Biochemist: What are the two sequences?

Structural biologist: The target is an S100-A16-like protein from Solea: MEEAVKTIVTTFVSHAKGKENLKSGAFKKMVQQNFSSIMEDTDSSSAIKEMQQGLDANDDGEVSFQEYLTLIGYVANSMSKKVCDSYQVAAP

The starting binder is a nanobody: QVQLQESGGGLVQAGGSLRLSCAASGSISNFFSGGWYRQAPGKQREFVAISFLLRTRYAGSVKGRFTISRDNAKNTVYLQMNSLEPEDTAVYYCNVLGLGRRYWGQGTQVTVSA

The two are predicted to dock like this:
């Protein structure tokens, strides 16, 4: 568990280059490099921009660490649903 | 295959109300965002409203009259349209963003008569 949390933190810090927030370009790169296997691309630039807009509560064009955690929670929740569905199918 | 089913459109007199629904079926994960766009004949498709995980946005022309909401358990997005005007007449399209993939509905007609 602690290694997973460390990865979440260090991924943000490295892409933000130690600053408080991810700018648009850094956010896009972070998503592309770390979530590429789960992102299906019919319009990946538009999707990433919409995700950034949805996370950016104060509309300053940047994503704070807390807003980034909202994305992590969304991804984890989506994965959890798929895991739970496969567990129920296997039950008998 | 994910399919979006829109419902709730129709004919209504000015000042009336309609509630649009957009239900996603199939193997979709939870919505990151769900929204509504509209297109009147001879015009470009325009933004109406969007519900993100924690915030909503509206076009200026519908703010105060339309309310977007969502039911994550049902993968459904709603648009409550009040104080309808003839200018709101259009085909209304649902748009949903899942985990990196965007889906569009087929559209539902809303007609507001004077």
């Amino acid at each position: 568990m602690e290694e997973a949390v460390k990865t979440i933190v260090t991924t943000f810090v490295s892409h933000a280059k130690g600053k408080e927030n991810l700018k648009s370009g850094a956010f896009k790169k972070m998503v592309q490099q770390n979530f590429s296997s789960i992102m299906e691309d019919t319009d990946s630039s538009s999707a990433i921009k919409e995700m950034q807009q949805g996370l950016d509560a104060n509309d300053d064009g940047e994503v704070s660490f807390q807003e980034y955690l909202t994305l992590i929670g969304y991804v984890a929740n989506s994965m959890s649903k798929k895991v739970c569905d496969s567990y129920q199918v296997a039950a008998p | 295959q994910v399919q979006l089913q829109e419902s709730g459109g129709g004919l209504v007199q000015a000042g009336g109300s309609l509630r649009l629904s957009c239900a996603a079926s199939g193997s979709i994960s939870n919505f990151f965002s769900g929204g509504w766009y509209r297109q009147a004949p001879g015009k470009q498709r325009e933004f109406v409203a969007i519900s993100f995980l924690l915030r909503t946005r509206y076009a200026g022309s519908v703010k105060g009259r339309f309310t977007i909401s969502r039911d994550n358990a049902k993968n459904t997005v709603y648009l409550q349209m009040n104080s309808l005007e003839p200018e709101d007449t259009a085909v209304y399209y649902c748009n949903v963003l899942g985990l990196g993939r965007r889906y569009w509905g087929q559209g539902t007609q809303v007609t507001v008569s004077a």

Biochemist: Where does it sit?

Structural biologist: Against target helices carrying Glu50, Met51, Gly54 and Tyr74, and loops carrying the acidic Glu40 and Asp59. Numbering runs sequentially along each chain, with no antibody scheme. All structures and binding effects here are computed, not measured. Each candidate adds binder mutations to the baseline, the best design so far.

Biochemist: What happens with Arg55 to Lys in CDR2 and Gly100 to Arg in CDR3?

Structural biologist: The pair is predicted to be beneficial and becomes the baseline. Lys55 preserves the salt bridge to target Asp59. Gly100 hardly met the target, whereas Arg100 forms a salt bridge with Glu40 and backbone hydrogen bonds with Glu40 and Asp41. A positive charge plausibly suits that acidic loop, despite target Lys82 nearby.

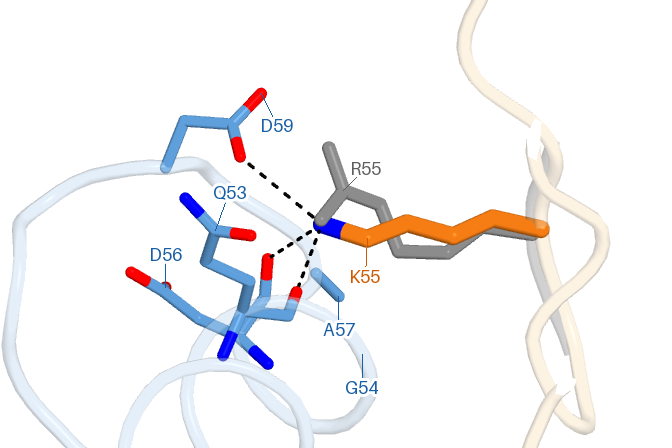
Arg55 to Lys near target Gln53, Asp56 and Asp59, with the old side chain gray, the new orange and target residues blue. The close-ups each come from a single predicted structure, whose polar contacts are dashed; some don't hold up in repeat predictions, and the text doesn't count them.

Biochemist: And Phe52 to Gly with Gly98 to Asp?

Structural biologist: These are predicted to be beneficial too, and both are carried forward. Position 52 gives up packing on target Glu50, Gln53 and Gly54, and Asp98 makes little contact. However, binder Leu53 gains a backbone hydrogen bond to Gly54 and packs on target Leu55. Removing the ring may let CDR2 settle closer.

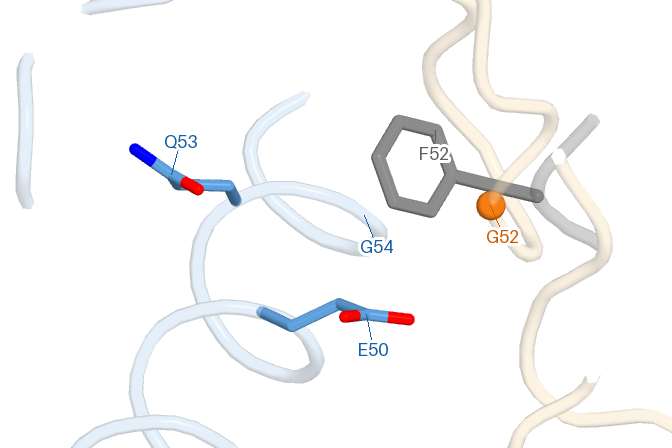
Phe52 to Gly beside target Glu50, Gln53 and Gly54.

Biochemist: What about Phe32 to Leu in CDR1, with Arg57 to Lys and Arg101 to Ser?

Structural biologist: This candidate is predicted to be deleterious. Leu32 retains target Met51 and Tyr74 but not Leu55 or Leu71. Lys57 loses the hydrogen bond to Gln53, and Ser101 trades the Glu40 salt bridge for a hydrogen bond to Asp41. Any of these could be responsible.

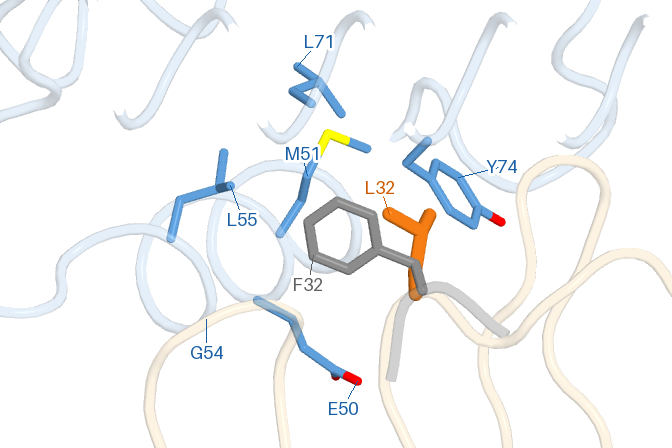
Phe32 to Leu among target Met51, Leu55, Leu71 and Tyr74.

Biochemist: Asp98 to Gln with Leu99 to Tyr?

Structural biologist: The combination is predicted to be deleterious. Position 98 stays peripheral. Leu99 packed against target Ile38, Tyr74 and Val75; tyrosine keeps these and reaches Ser37 and Ser78, but positions 99 and 100 lose their backbone bonds to Thr42. The larger ring may displace CDR3.

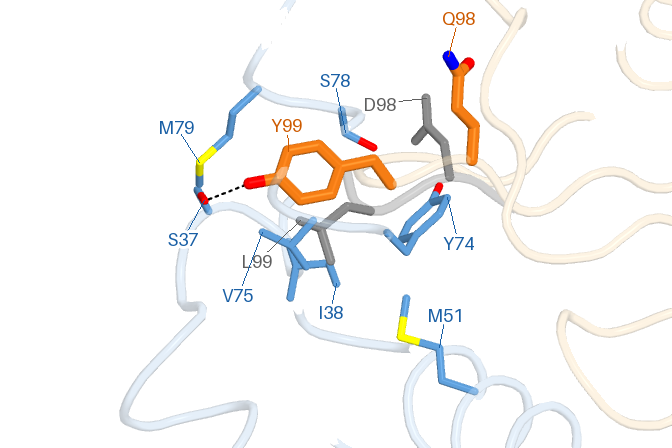
Leu99 to Tyr and Asp98 to Gln near target Ser37, Ile38 and Tyr74.

Biochemist: How about Leu99 to Val with Arg100 to Asn?

Structural biologist: They are predicted to be deleterious, so the baseline stands. Valine still packs in the hydrophobic patch, though no longer on target Val75. Uncharged Asn100 forfeits the Glu40 salt bridge and the backbone bonds to Glu40 and Thr42, probably loosening the hold on that loop.

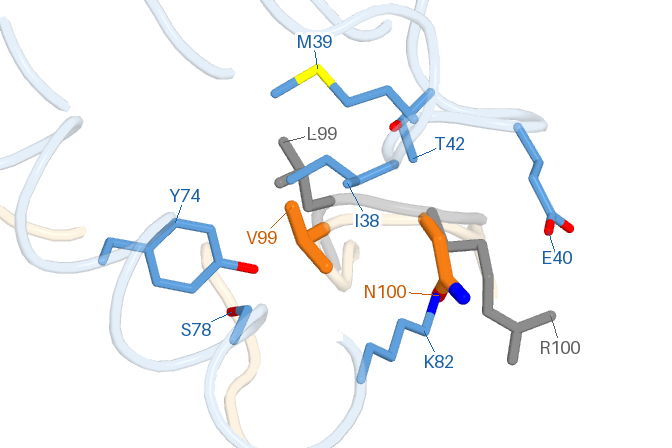
Leu99 to Val and Arg100 to Asn near target Ile38, Glu40 and Tyr74.

Biochemist: And Arg57 to Phe with Leu99 to Thr?

Structural biologist: The effect is predicted to be strongly deleterious. Phe57 rests on target Gln53 but cannot hydrogen-bond as arginine did. Small, polar Thr99 loses Ile38 and Val75, and neighboring Arg100 loses its Glu40 salt bridge, suggesting that leucine helps position the loop.

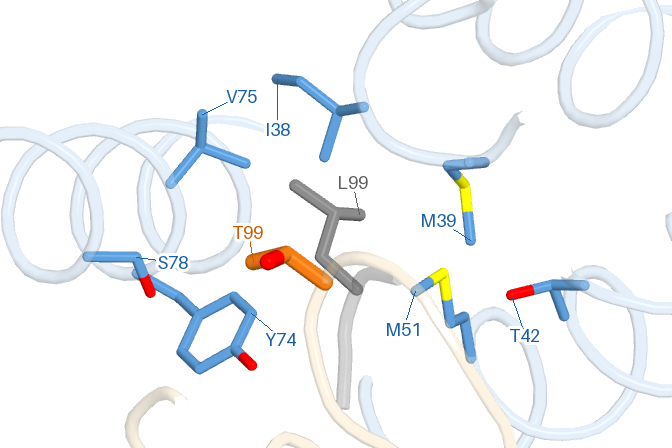
Leu99 to Thr near target Ile38, Tyr74 and Val75.

Biochemist: What do Arg101 to Tyr and Arg102 to Leu do?

Structural biologist: Together they are predicted to be strongly deleterious. The arginines formed salt bridges with target Glu40 and Glu50, respectively. Their replacements still pack there, but packing seems a poor substitute for opposite charge on this acidic surface.

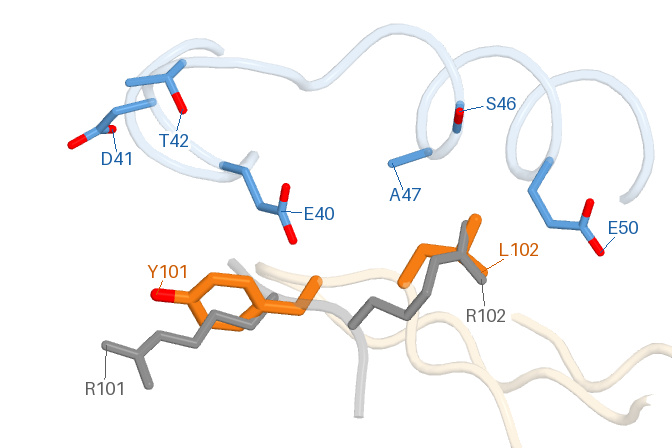
Arg101 to Tyr and Arg102 to Leu near target Glu40 and Glu50.

Biochemist: Asn30 to Gly with Lys55 to Arg?

Structural biologist: That is predicted to be neutral, and neither is adopted. Position 30 bonds to target Tyr74 through its backbone, which glycine can also do. Arg55 keeps the backbone bond to Gly54 and restores an Asp59 salt bridge that the baseline has lost, without net gain, perhaps because water competes for those charges.

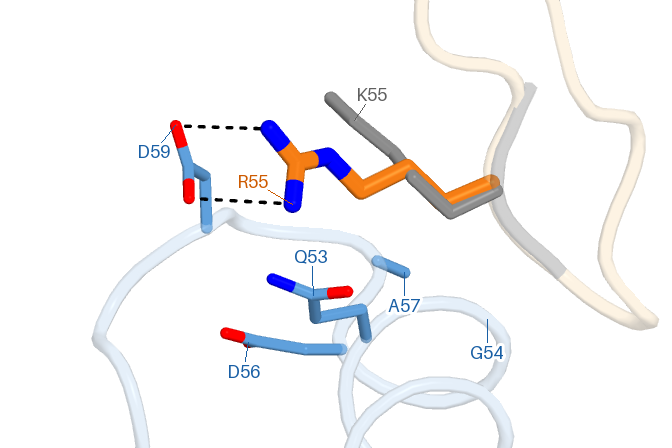
Lys55 to Arg near target Gly54, Asp56 and Asp59.

Biochemist: And Asn30 to Trp with Leu99 to Gly?

Structural biologist: This pairing is predicted to be strongly deleterious. No reliable binding arrangement emerges, so the new contacts are unknown. Glycine removes the side chain that packed on target Ile38 and Val75, and tryptophan might crowd Tyr74, but both explanations are conjecture.

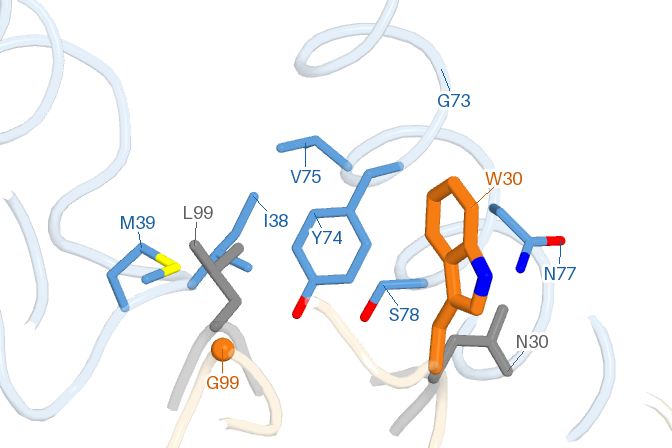
Leu99 to Gly and Asn30 to Trp near target Ile38, Tyr74 and Val75.

Biochemist: What about Leu54 to Ile with Arg102 to Ser?

Structural biologist: These mutations are predicted to be deleterious. Ile54 preserves leucine's packing on target Leu55, Glu67 and Thr70. Ser102 has no persistent contact, giving up the Glu50 salt bridge and the backbone bond to Asp41. That looks the likelier cost, although binder Arg57 now pairs with Glu50.

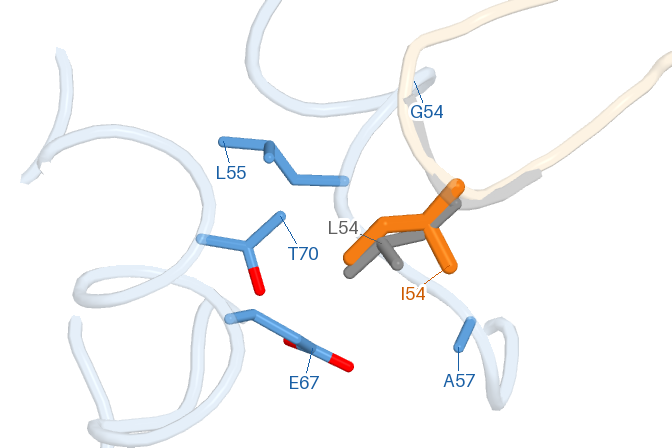
Leu54 to Ile beside target Leu55, Glu67 and Thr70.

Biochemist: Ser33 to Arg with Ile50 to Tyr?

Structural biologist: The change is predicted to be deleterious. Ser33 hydrogen-bonded to target Glu50, and binder Ile50 packed on it. Arg33 touches Glu50 without a salt bridge and bonds to Gln53 instead, where Tyr50 also moves. Both may be too large for the space around Glu50.

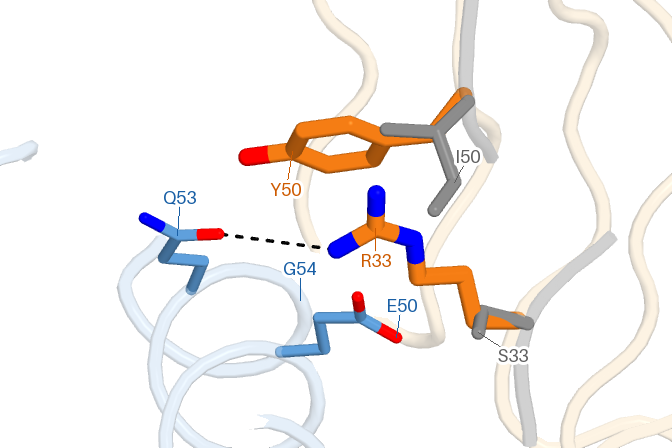
Ser33 to Arg and Ile50 to Tyr near target Glu50 and Gln53.

Biochemist: How does Phe32 to Trp with Arg100 to Asp fare?

Structural biologist: It is predicted to be strongly deleterious. Trp32 keeps phenylalanine's partners, but binder Leu53 loses its backbone bond to target Gly54. Asp100 replaces a salt bridge with a negative charge beside Glu40 and Asp41, which probably repel it despite its hydrogen bonds to their backbone.

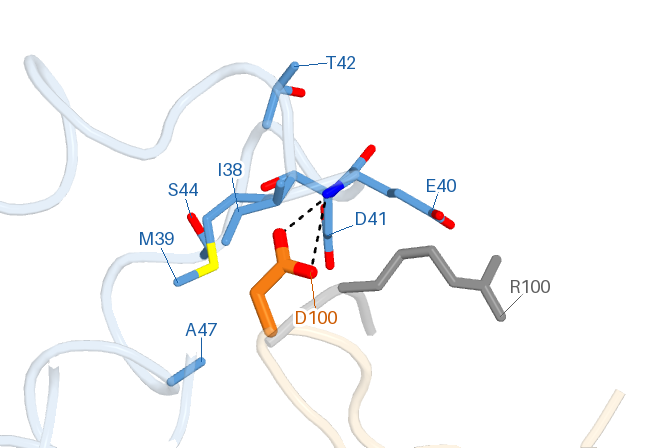
Arg100 to Asp beside target Glu40, Asp41 and Thr42.

Biochemist: And Asn30 to Leu, Leu54 to Arg and Leu97 to Phe?

Structural biologist: The trio is predicted to be strongly deleterious. Leu30 adds packing on target Tyr74, Arg54 adds a hydrogen bond to Thr70, and Phe97 exchanges Thr42 for Ala47. Those contacts hardly explain the result, but binder Leu99 loses its backbone bonds to Thr42 and Tyr74, so the ring at 97 may shift CDR3.

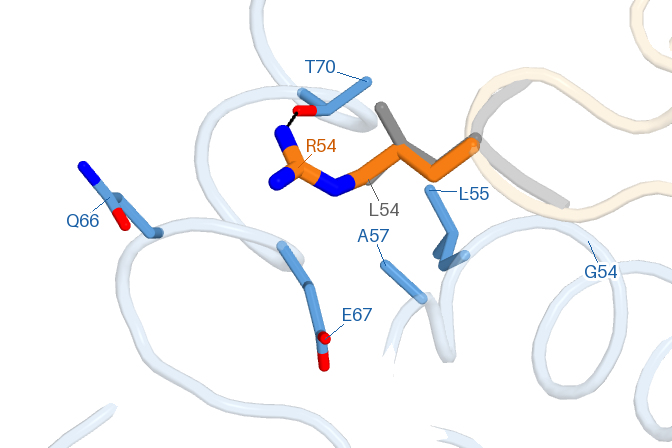
Leu54 to Arg near target Leu55, Glu67 and Thr70.

Biochemist: What of Phe32 to Tyr, Ser33 to Asp and Arg101 to Pro?

Structural biologist: They are predicted to be strongly deleterious, with no dependable model of the complex. Going by the old contacts, tyrosine could push a hydroxyl into a hydrophobic patch, aspartate could repel target Glu50, and proline cannot keep the Glu40 salt bridge.

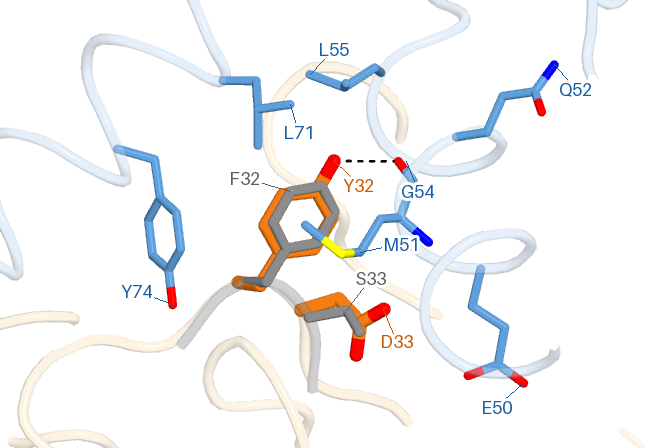
Phe32 to Tyr and Ser33 to Asp near target Glu50, Met51 and Tyr74.

Biochemist: Ser33 to Leu, Leu99 to Glu and Arg100 to Lys?

Structural biologist: This set is predicted to be strongly deleterious. Leu33 cannot hydrogen-bond to target Glu50 as serine did. Glu99 gains a salt bridge with Lys82 but loses Val75 and brings charge into hydrophobic surroundings. Lys100, though positive, misses the Glu40 salt bridge, so charge alone may not suffice there.

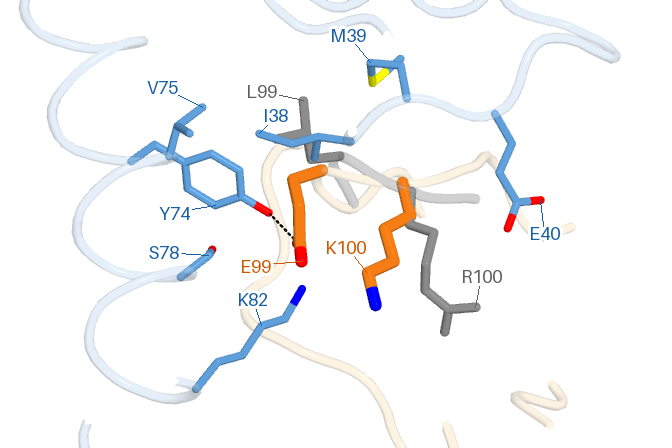
Leu99 to Glu and Arg100 to Lys near target Ile38, Glu40 and Lys82.

Biochemist: And Phe31 to Asp with Lys55 to Tyr?

Structural biologist: The candidate is predicted to be strongly deleterious, and its placement is too uncertain to read. Phe31 only grazed target Tyr74, and Lys55 lay against Gly54, so the old contacts explain little. Less positive charge against an acidic site is one possibility.

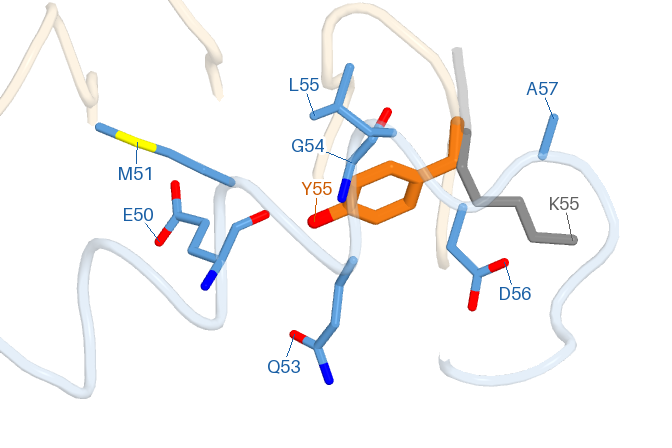
Lys55 to Tyr, laid onto the earlier design's pose, near target Gln53, Gly54 and Asp56.

Biochemist: What about Phe32 to Leu, Gly34 to Ala and Leu97 to Met?

Structural biologist: These are predicted to be beneficial and form the new baseline. Leu32 again contacts only target Met51 and Tyr74, and position 34 still has no lasting contact. Flexible Met97 keeps Thr42, Glu50 and Met51 and adds Ala47, while binder Leu99 trades packing on Tyr74 for Phe35 and Met51. CDR3 may be seated better, though no mutation is isolated. Leu32 also appeared in a deleterious candidate, so its own effect is unclear.

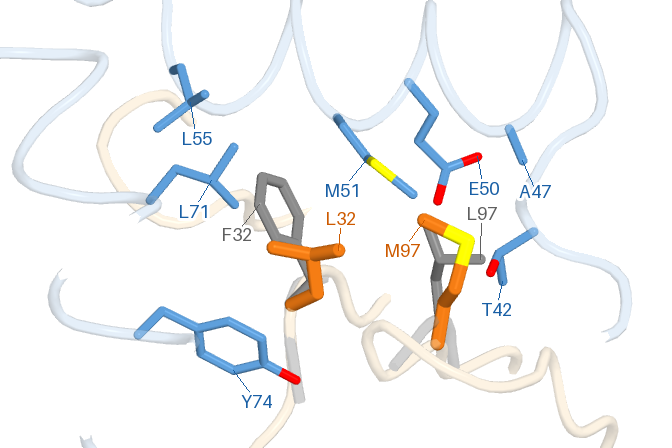
Phe32 to Leu and Leu97 to Met near target Ala47, Met51 and Tyr74.

Biochemist: And Gly52 to Arg, Asp98 to Glu and Leu99 to Val?

Structural biologist: Their joint effect is predicted to be strongly deleterious. Arg52 gains a salt bridge with target Glu50, but binder Leu53 loses its backbone bond to Gly54, consistent with bulk at 52 holding CDR2 away. Glu98 remains peripheral, and shorter Val99 loses Phe35, Met51, Val75 and the backbone bond to Thr42.

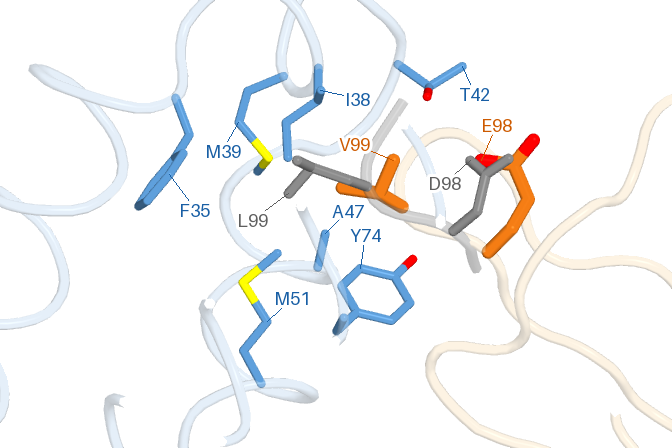
Leu99 to Val and Asp98 to Glu near target Phe35, Ile38 and Met51.

Biochemist: Which design comes out best overall?

Structural biologist: The one carrying Leu32, Ala34, Gly52, Lys55, Met97, Asp98 and Arg100. It is predicted to be far better than the start, with moderate confidence in its interface.

Its sequence is: QVQLQESGGGLVQAGGSLRLSCAASGSISNFLSAGWYRQAPGKQREFVAISGLLKTRYAGSVKGRFTISRDNAKNTVYLQMNSLEPEDTAVYYCNVMDLRRRYWGQGTQVTVSA

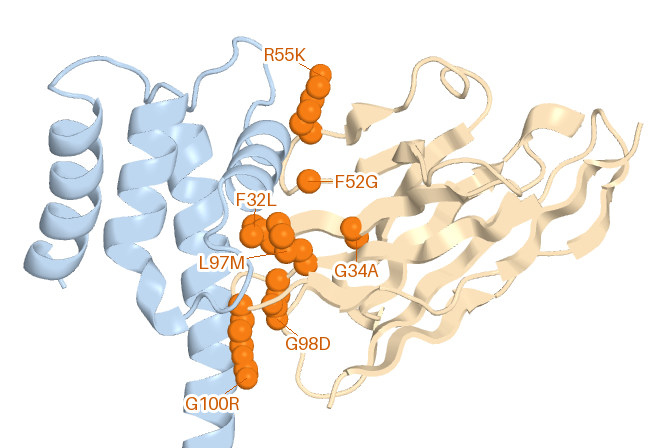
The whole final complex, with the target pale blue, the binder pale orange and side chains that differ from the start as orange spheres.

Biochemist: So what does this target want from a binder?

Structural biologist: The predictions favor hydrophobic packing bordered by positive charge, although mutations came in groups and individual roles are inferred. Binder Leu99 fits among target Phe35, Ile38, Met39, Met51 and Val75, with Met97 and Leu32 also on Met51. Arginines at 100 and 101 pair with Glu40, and Arg102 with Glu50, which also takes a hydrogen bond from small Ser33. In CDR2, glycine at 52 appears to let Leu53 and Leu54 bond to the target's backbone at Gly54 and pack on Leu55. Lysine or arginine seems to suit 55, and Arg57 bonds to Gln53.

The predictions argue against replacing Leu99, removing the CDR3 arginines, adding bulk at 33 or 52, or placing acidic side chains against Glu40 or Glu50. They give little reason to accept a new salt bridge at the cost of hydrophobic packing and backbone hydrogen bonds.